User: Which residue stands out at this site on odorant binding protein C19, from Tenebrionidae?

Model: A helical tyrosine with glutamates close by, offering an aromatic ring amid negative charge. Structures here are computed, and every verdict on binding comes from a predicted score for the interface, not a measurement.

User: These are the sequences, with the binder, an antibody Fv, numbered sequentially along each chain.

Target: MSKTVFIFVIFFYLDFYATGDESVYLSNHEACVKLSGVDETLLETIYEGDVFEDMKFKTYIHCFFKKSGFQDENGVMHFDAIKSSFHKDFSQTENIDKTITECEEKKLNGESALETAFLHFKCFMGEL

Starting design: VH: EVQLVESGGGLVKPGGSLKLSCTASGFTFSKIDMSWVRQTPEKRLEWVAFIFRNGRFTYYPDTVKGRFTISRDNAENTLYLQMSSLKSEDTAIYYCARAKAPGPGYWGLGTTLTVSS VL: DIQMTQSPSSLSASLGGRVTITCKASQDVYKFVAWYQHKPGKGPRLLIHYTSRLEPGIPSRFSGSGSGRDYSFSISNLEPEDVATYYCLQSLGIPSFGAGTKLELK

What do heavy-chain I32V and light-chain Y30L do together?

Model: Heavy-chain I32 rests against target E48, and light-chain Y30 against target L26. Predicted binding is reduced, and the mutant cannot be placed reliably. Both side chains shrink, so lost packing may be responsible.

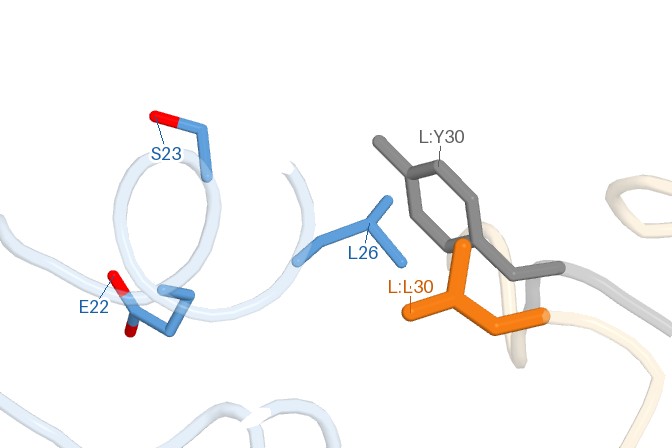
Light-chain Y30L near target E22, S23 and L26, with the old side chain gray, the new orange and the target blue. Only one of the repeated predictions is pictured each time, with dashes for its possible hydrogen bonds; the text goes by what most predictions agree on, which may be fewer bonds.

User: What about heavy-chain F57L and P102W with light-chain P95S?

Model: F57 lies against target I96 and P102 against target Y47, while P95 has no lasting contact. The mutant is inferior by the score, with an uncertain pose. Removing one ring and enlarging another could disturb both hydrophobic contacts.

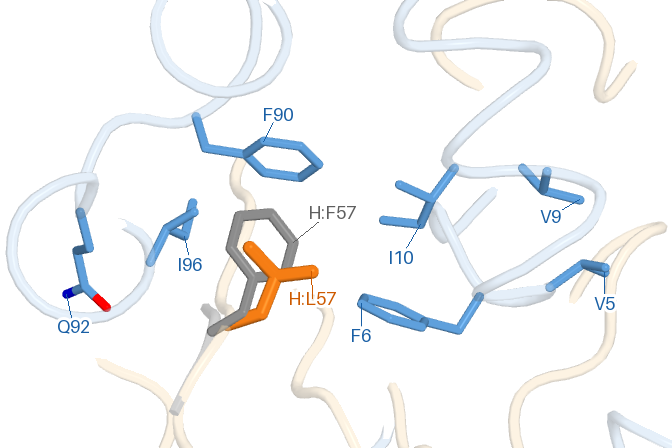
Heavy-chain F57L near target F90, Q92 and I96.

User: And heavy-chain F52L with light-chain S91T?

Model: F52, in CDR-H2, meets target V9 and M125; S91 makes no steady contact. Predicted affinity increases, making this the running best. L52 sits against target M125 and G126, and T91 grazes target L14. As the pose shifts, heavy-chain R53 gains a salt bridge to target E127, and the backbone hydrogen bond to target N95 passes from heavy-chain R56 to T58. The smaller leucine may let the loop settle differently, though neither mutation is tested alone.

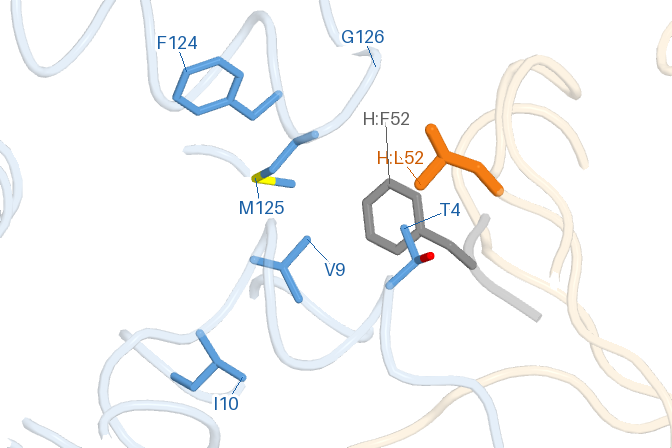
Heavy-chain F52L near target V9, M125 and G126.

User: How do heavy-chain F50Q and N54R fare?

Model: F50 has no consistent target contact, and N54 leans on target G126. Predicted affinity decreases sharply, and no dependable pose emerges. Glutamine might remove support for CDR-H2, or arginine might crowd the target.

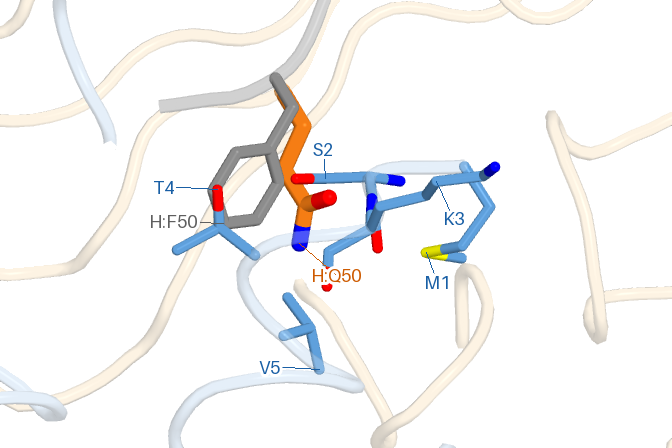
Heavy-chain F50Q, overlaid on the earlier pose, near target M1 to V5.

User: What of heavy-chain P104F with light-chain Y30H?

Model: P104 makes no lasting contact, while Y30 now meets target E22 and L26. Predicted binding is essentially unchanged, so the running best stays. In a shifted pose, H30 keeps L26 but loses E22, and F104 finds no steady partner. Another flat ring may suffice at light-chain 30.

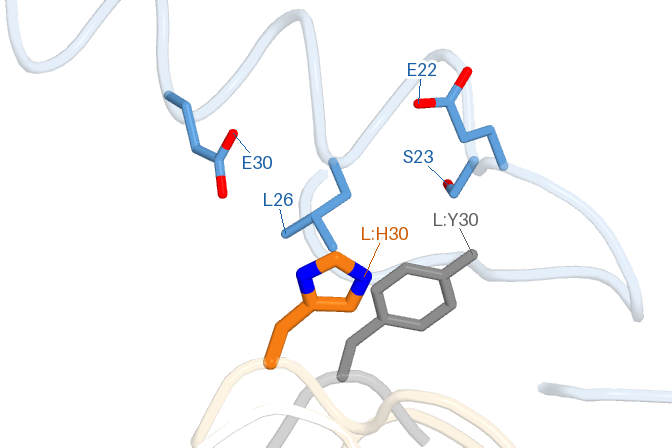
Light-chain Y30H near target E22, S23 and L26.

User: And heavy-chain D33A with light-chain I94V?

Model: Neither original residue touches the target consistently. The mutant is far less likely to bind, by the model, and has no trustworthy pose. The contacts do not explain this.

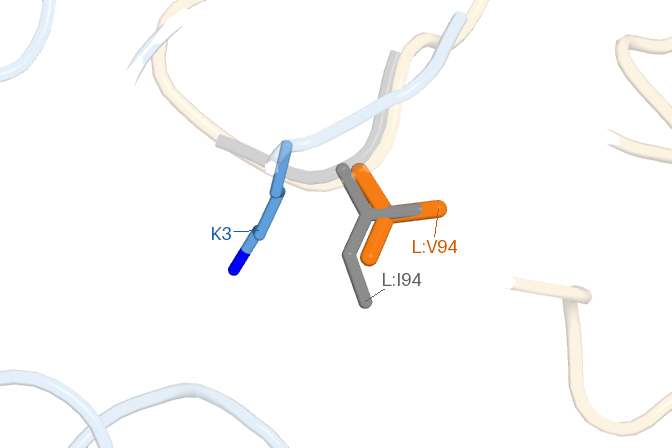
Light-chain I94V, overlaid on the earlier pose, near target K3.

User: What happens with heavy-chain A99P and P104F plus light-chain P95V?

Model: A99, in CDR-H3, brushes target Y47; neither proline has a steady contact. This mutant is superior by the score and becomes the running best. P99 still brushes Y47, V95 grazes target D15, and F104 remains without a partner. The pose moves, with heavy-chain Y59 gaining a hydrogen bond to target S91 and light-chain H49 losing hold of target E44. Changing prolines may reshape both CDR3 loops.

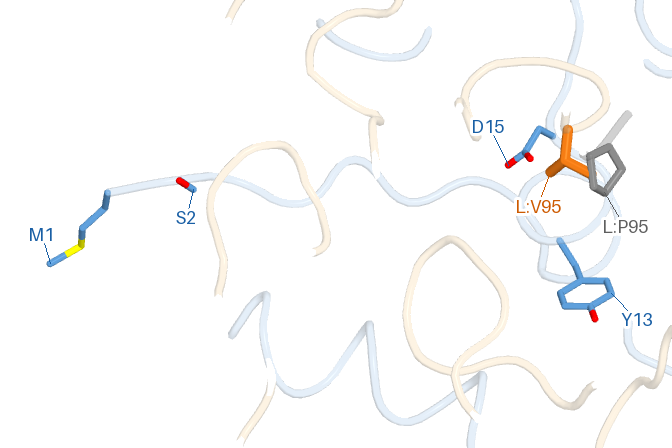
Light-chain P95V near target Y13 and D15.

User: How about heavy-chain F50V with light-chain G93Y?

Model: F50 now nestles against target Y13 and L14, and G93 skims target D15, F16 and Y17. The pair is predicted to weaken binding greatly, leaving the pose unresolved. Valine could leave a gap, and tyrosine may not fit where glycine does.

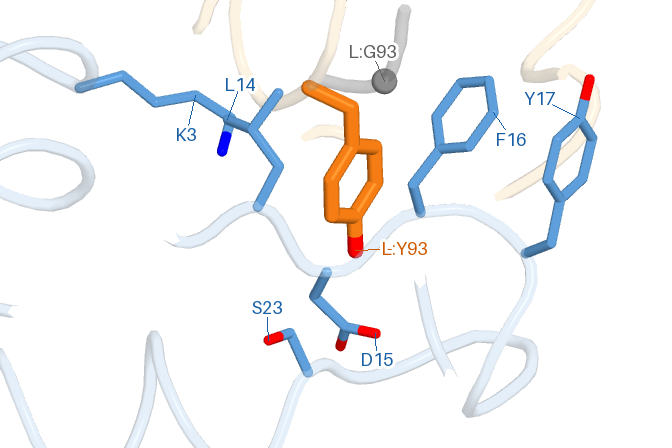
Light-chain G93Y near target D15, F16 and Y17.

User: And heavy-chain F57M with light-chain F32H and L92D?

Model: F57 contacts target L14, N95 and I96, F32 meets target V5, and L92 lightly touches target F16 and E22. Predicted binding is much reduced, with no reliable placement. Hydrophobic packing probably suffers, and the aspartate could repel E22.

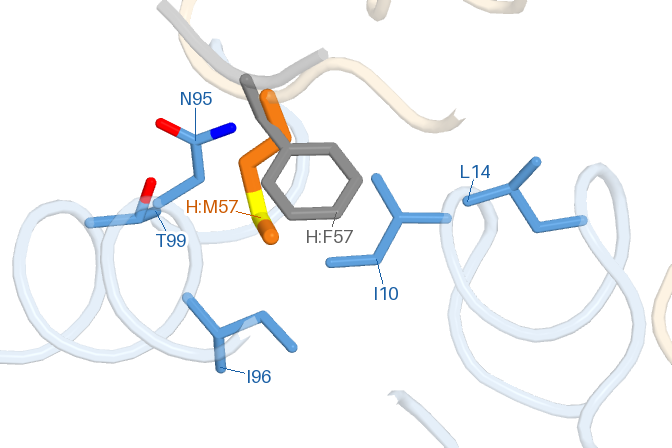
Heavy-chain F57M, overlaid on the earlier pose, near target L14, N95 and I96.

User: What do heavy-chain D33E and N54S do with light-chain V95L?

Model: D33 has no steady partner, N54 rests on target G126, and V95 grazes target D15. Predicted affinity decreases. In the altered pose, E33 brushes target V9 and M125, S54 only skims G126, and L95 meets target M1. Heavy-chain P99 settles onto target Y47, but heavy-chain R53 loses a hydrogen bond to the target M125 backbone. A looser CDR-H2 may outweigh the gains.

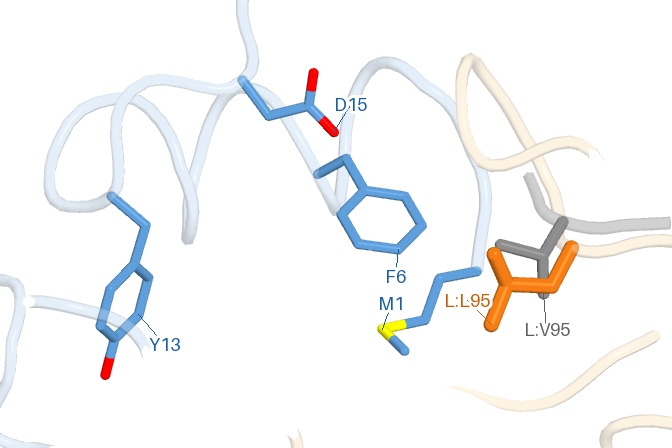
Light-chain V95L near target M1, Y13 and D15.

User: What about heavy-chain T58D with light-chain Y50L and L92F?

Model: T58 hydrogen-bonds through its backbone to target N95. Y50 lies against target K3 and bonds to its backbone, while L92 brushes target F16 and E22. The mutant is about level by the score and is not kept. D58 adds a hydrogen bond to N95, F92 presses on E22, and L50 leaves K3 to graze target E44. With the pose shifting, heavy-chain K31 pairs with target E127, but heavy-chain Y59 loses its bond to target S91. Gains and losses seem to cancel.

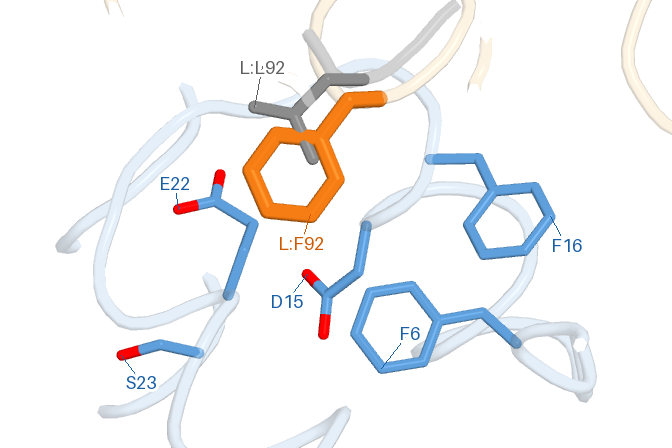
Light-chain L92F near target F16 and E22.

User: And heavy-chain F50W with A101V?

Model: F50 sits against target Y13 and L14, and A101 just reaches target Y47. The mutant is markedly inferior by the score, and its pose is in doubt. Either larger side chain could crowd the interface, although every F50 replacement so far, smaller or larger, accompanies a steep predicted drop.

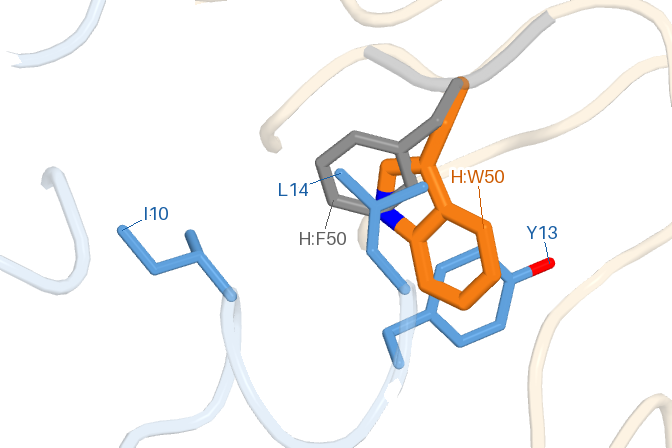
Heavy-chain F50W, overlaid on the earlier pose, near target I10, Y13 and L14.

User: How do light-chain T91E and I94L fare?

Model: In CDR-L3, T91 skims target D15 and I94 has no lasting contact. The mutant is less likely to bind, by the model. Both new residues meet target M1 in a shifted pose, as do heavy-chain W47 and F50, while heavy-chain Y59 loses its bond to target S91. Glutamate near D15 may be unfavorable, and packing on a probably mobile terminus may offer little.

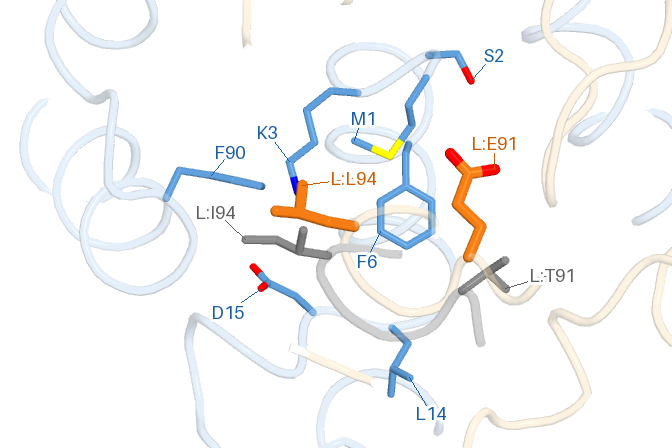
Light-chain T91E and I94L near target M1, L14 and D15.

User: What of heavy-chain G103A with light-chain S96N?

Model: Neither original residue holds a target contact. Predicted binding is improved, and this becomes the running best. The new residues make no steady contact either, but the pose adjusts and heavy-chain P99 settles against target Y47. The effect is probably indirect, perhaps through a stiffer CDR-H3.

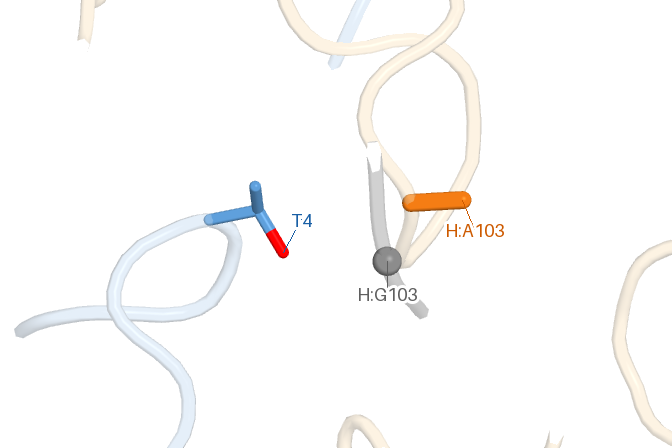
Heavy-chain G103A near target T4.

User: And heavy-chain K31Y, I32Y and A103T?

Model: K31 grazes target G49 and E127, I32 rests on target E48, and A103 has no steady partner. Predicted affinity decreases steeply, without a credible pose. The tyrosines may crowd this acidic edge, which also loses a nearby positive charge.

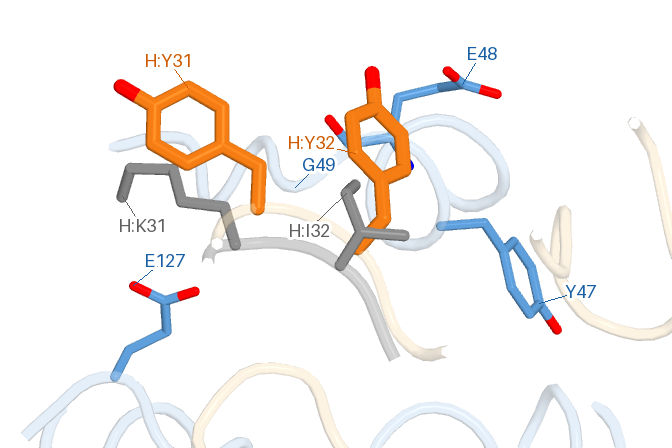
Heavy-chain K31Y and I32Y, overlaid on the earlier pose, near target Y47, E48, G49 and E127.

User: Which design is best overall?

Model: The one carrying heavy-chain F52L, A99P, G103A and P104F with light-chain S91T, P95V and S96N. It is far superior to the start by the score, though its predicted interface is only moderately confident.

Its sequence: VH: EVQLVESGGGLVKPGGSLKLSCTASGFTFSKIDMSWVRQTPEKRLEWVAFILRNGRFTYYPDTVKGRFTISRDNAENTLYLQMSSLKSEDTAIYYCARPKAPAFGYWGLGTTLTVSS VL: DIQMTQSPSSLSASLGGRVTITCKASQDVYKFVAWYQHKPGKGPRLLIHYTSRLEPGIPSRFSGSGSGRDYSFSISNLEPEDVATYYCLQTLGIVNFGAGTKLELK

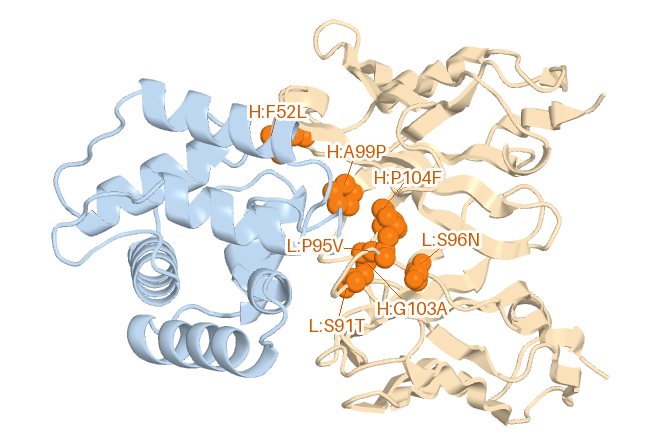
The whole final complex, with the target pale blue, the binder pale orange and side chains that differ from the start as orange spheres.

User: So what does this target want from a binder?

Model: The predictions favor arginines facing its glutamates: heavy-chain R53, R56 and R98 pair with target E127, E102 and E48, and light-chain R53 with target E44. Target Y47 takes compact rings, heavy-chain P99 and P102.

Hydrophobic patches suit heavy-chain L52 at target F8 and M125, heavy-chain F57 at target I7 and I96, and light-chain Y30, F32 and L92 across target L14, F16, Y17 and L26. Hydrogen bonds link heavy-chain T58, Y59, Y60 and K65 to target S91, Q92 and N95.

The predictions disfavor replacing heavy-chain I32, D33, F50, N54 or F57, adding bulk at heavy-chain 101 and 102 or light-chain 93, and placing acids at light-chain 91 or 92. Each mutation comes with others, so these warnings remain inferences.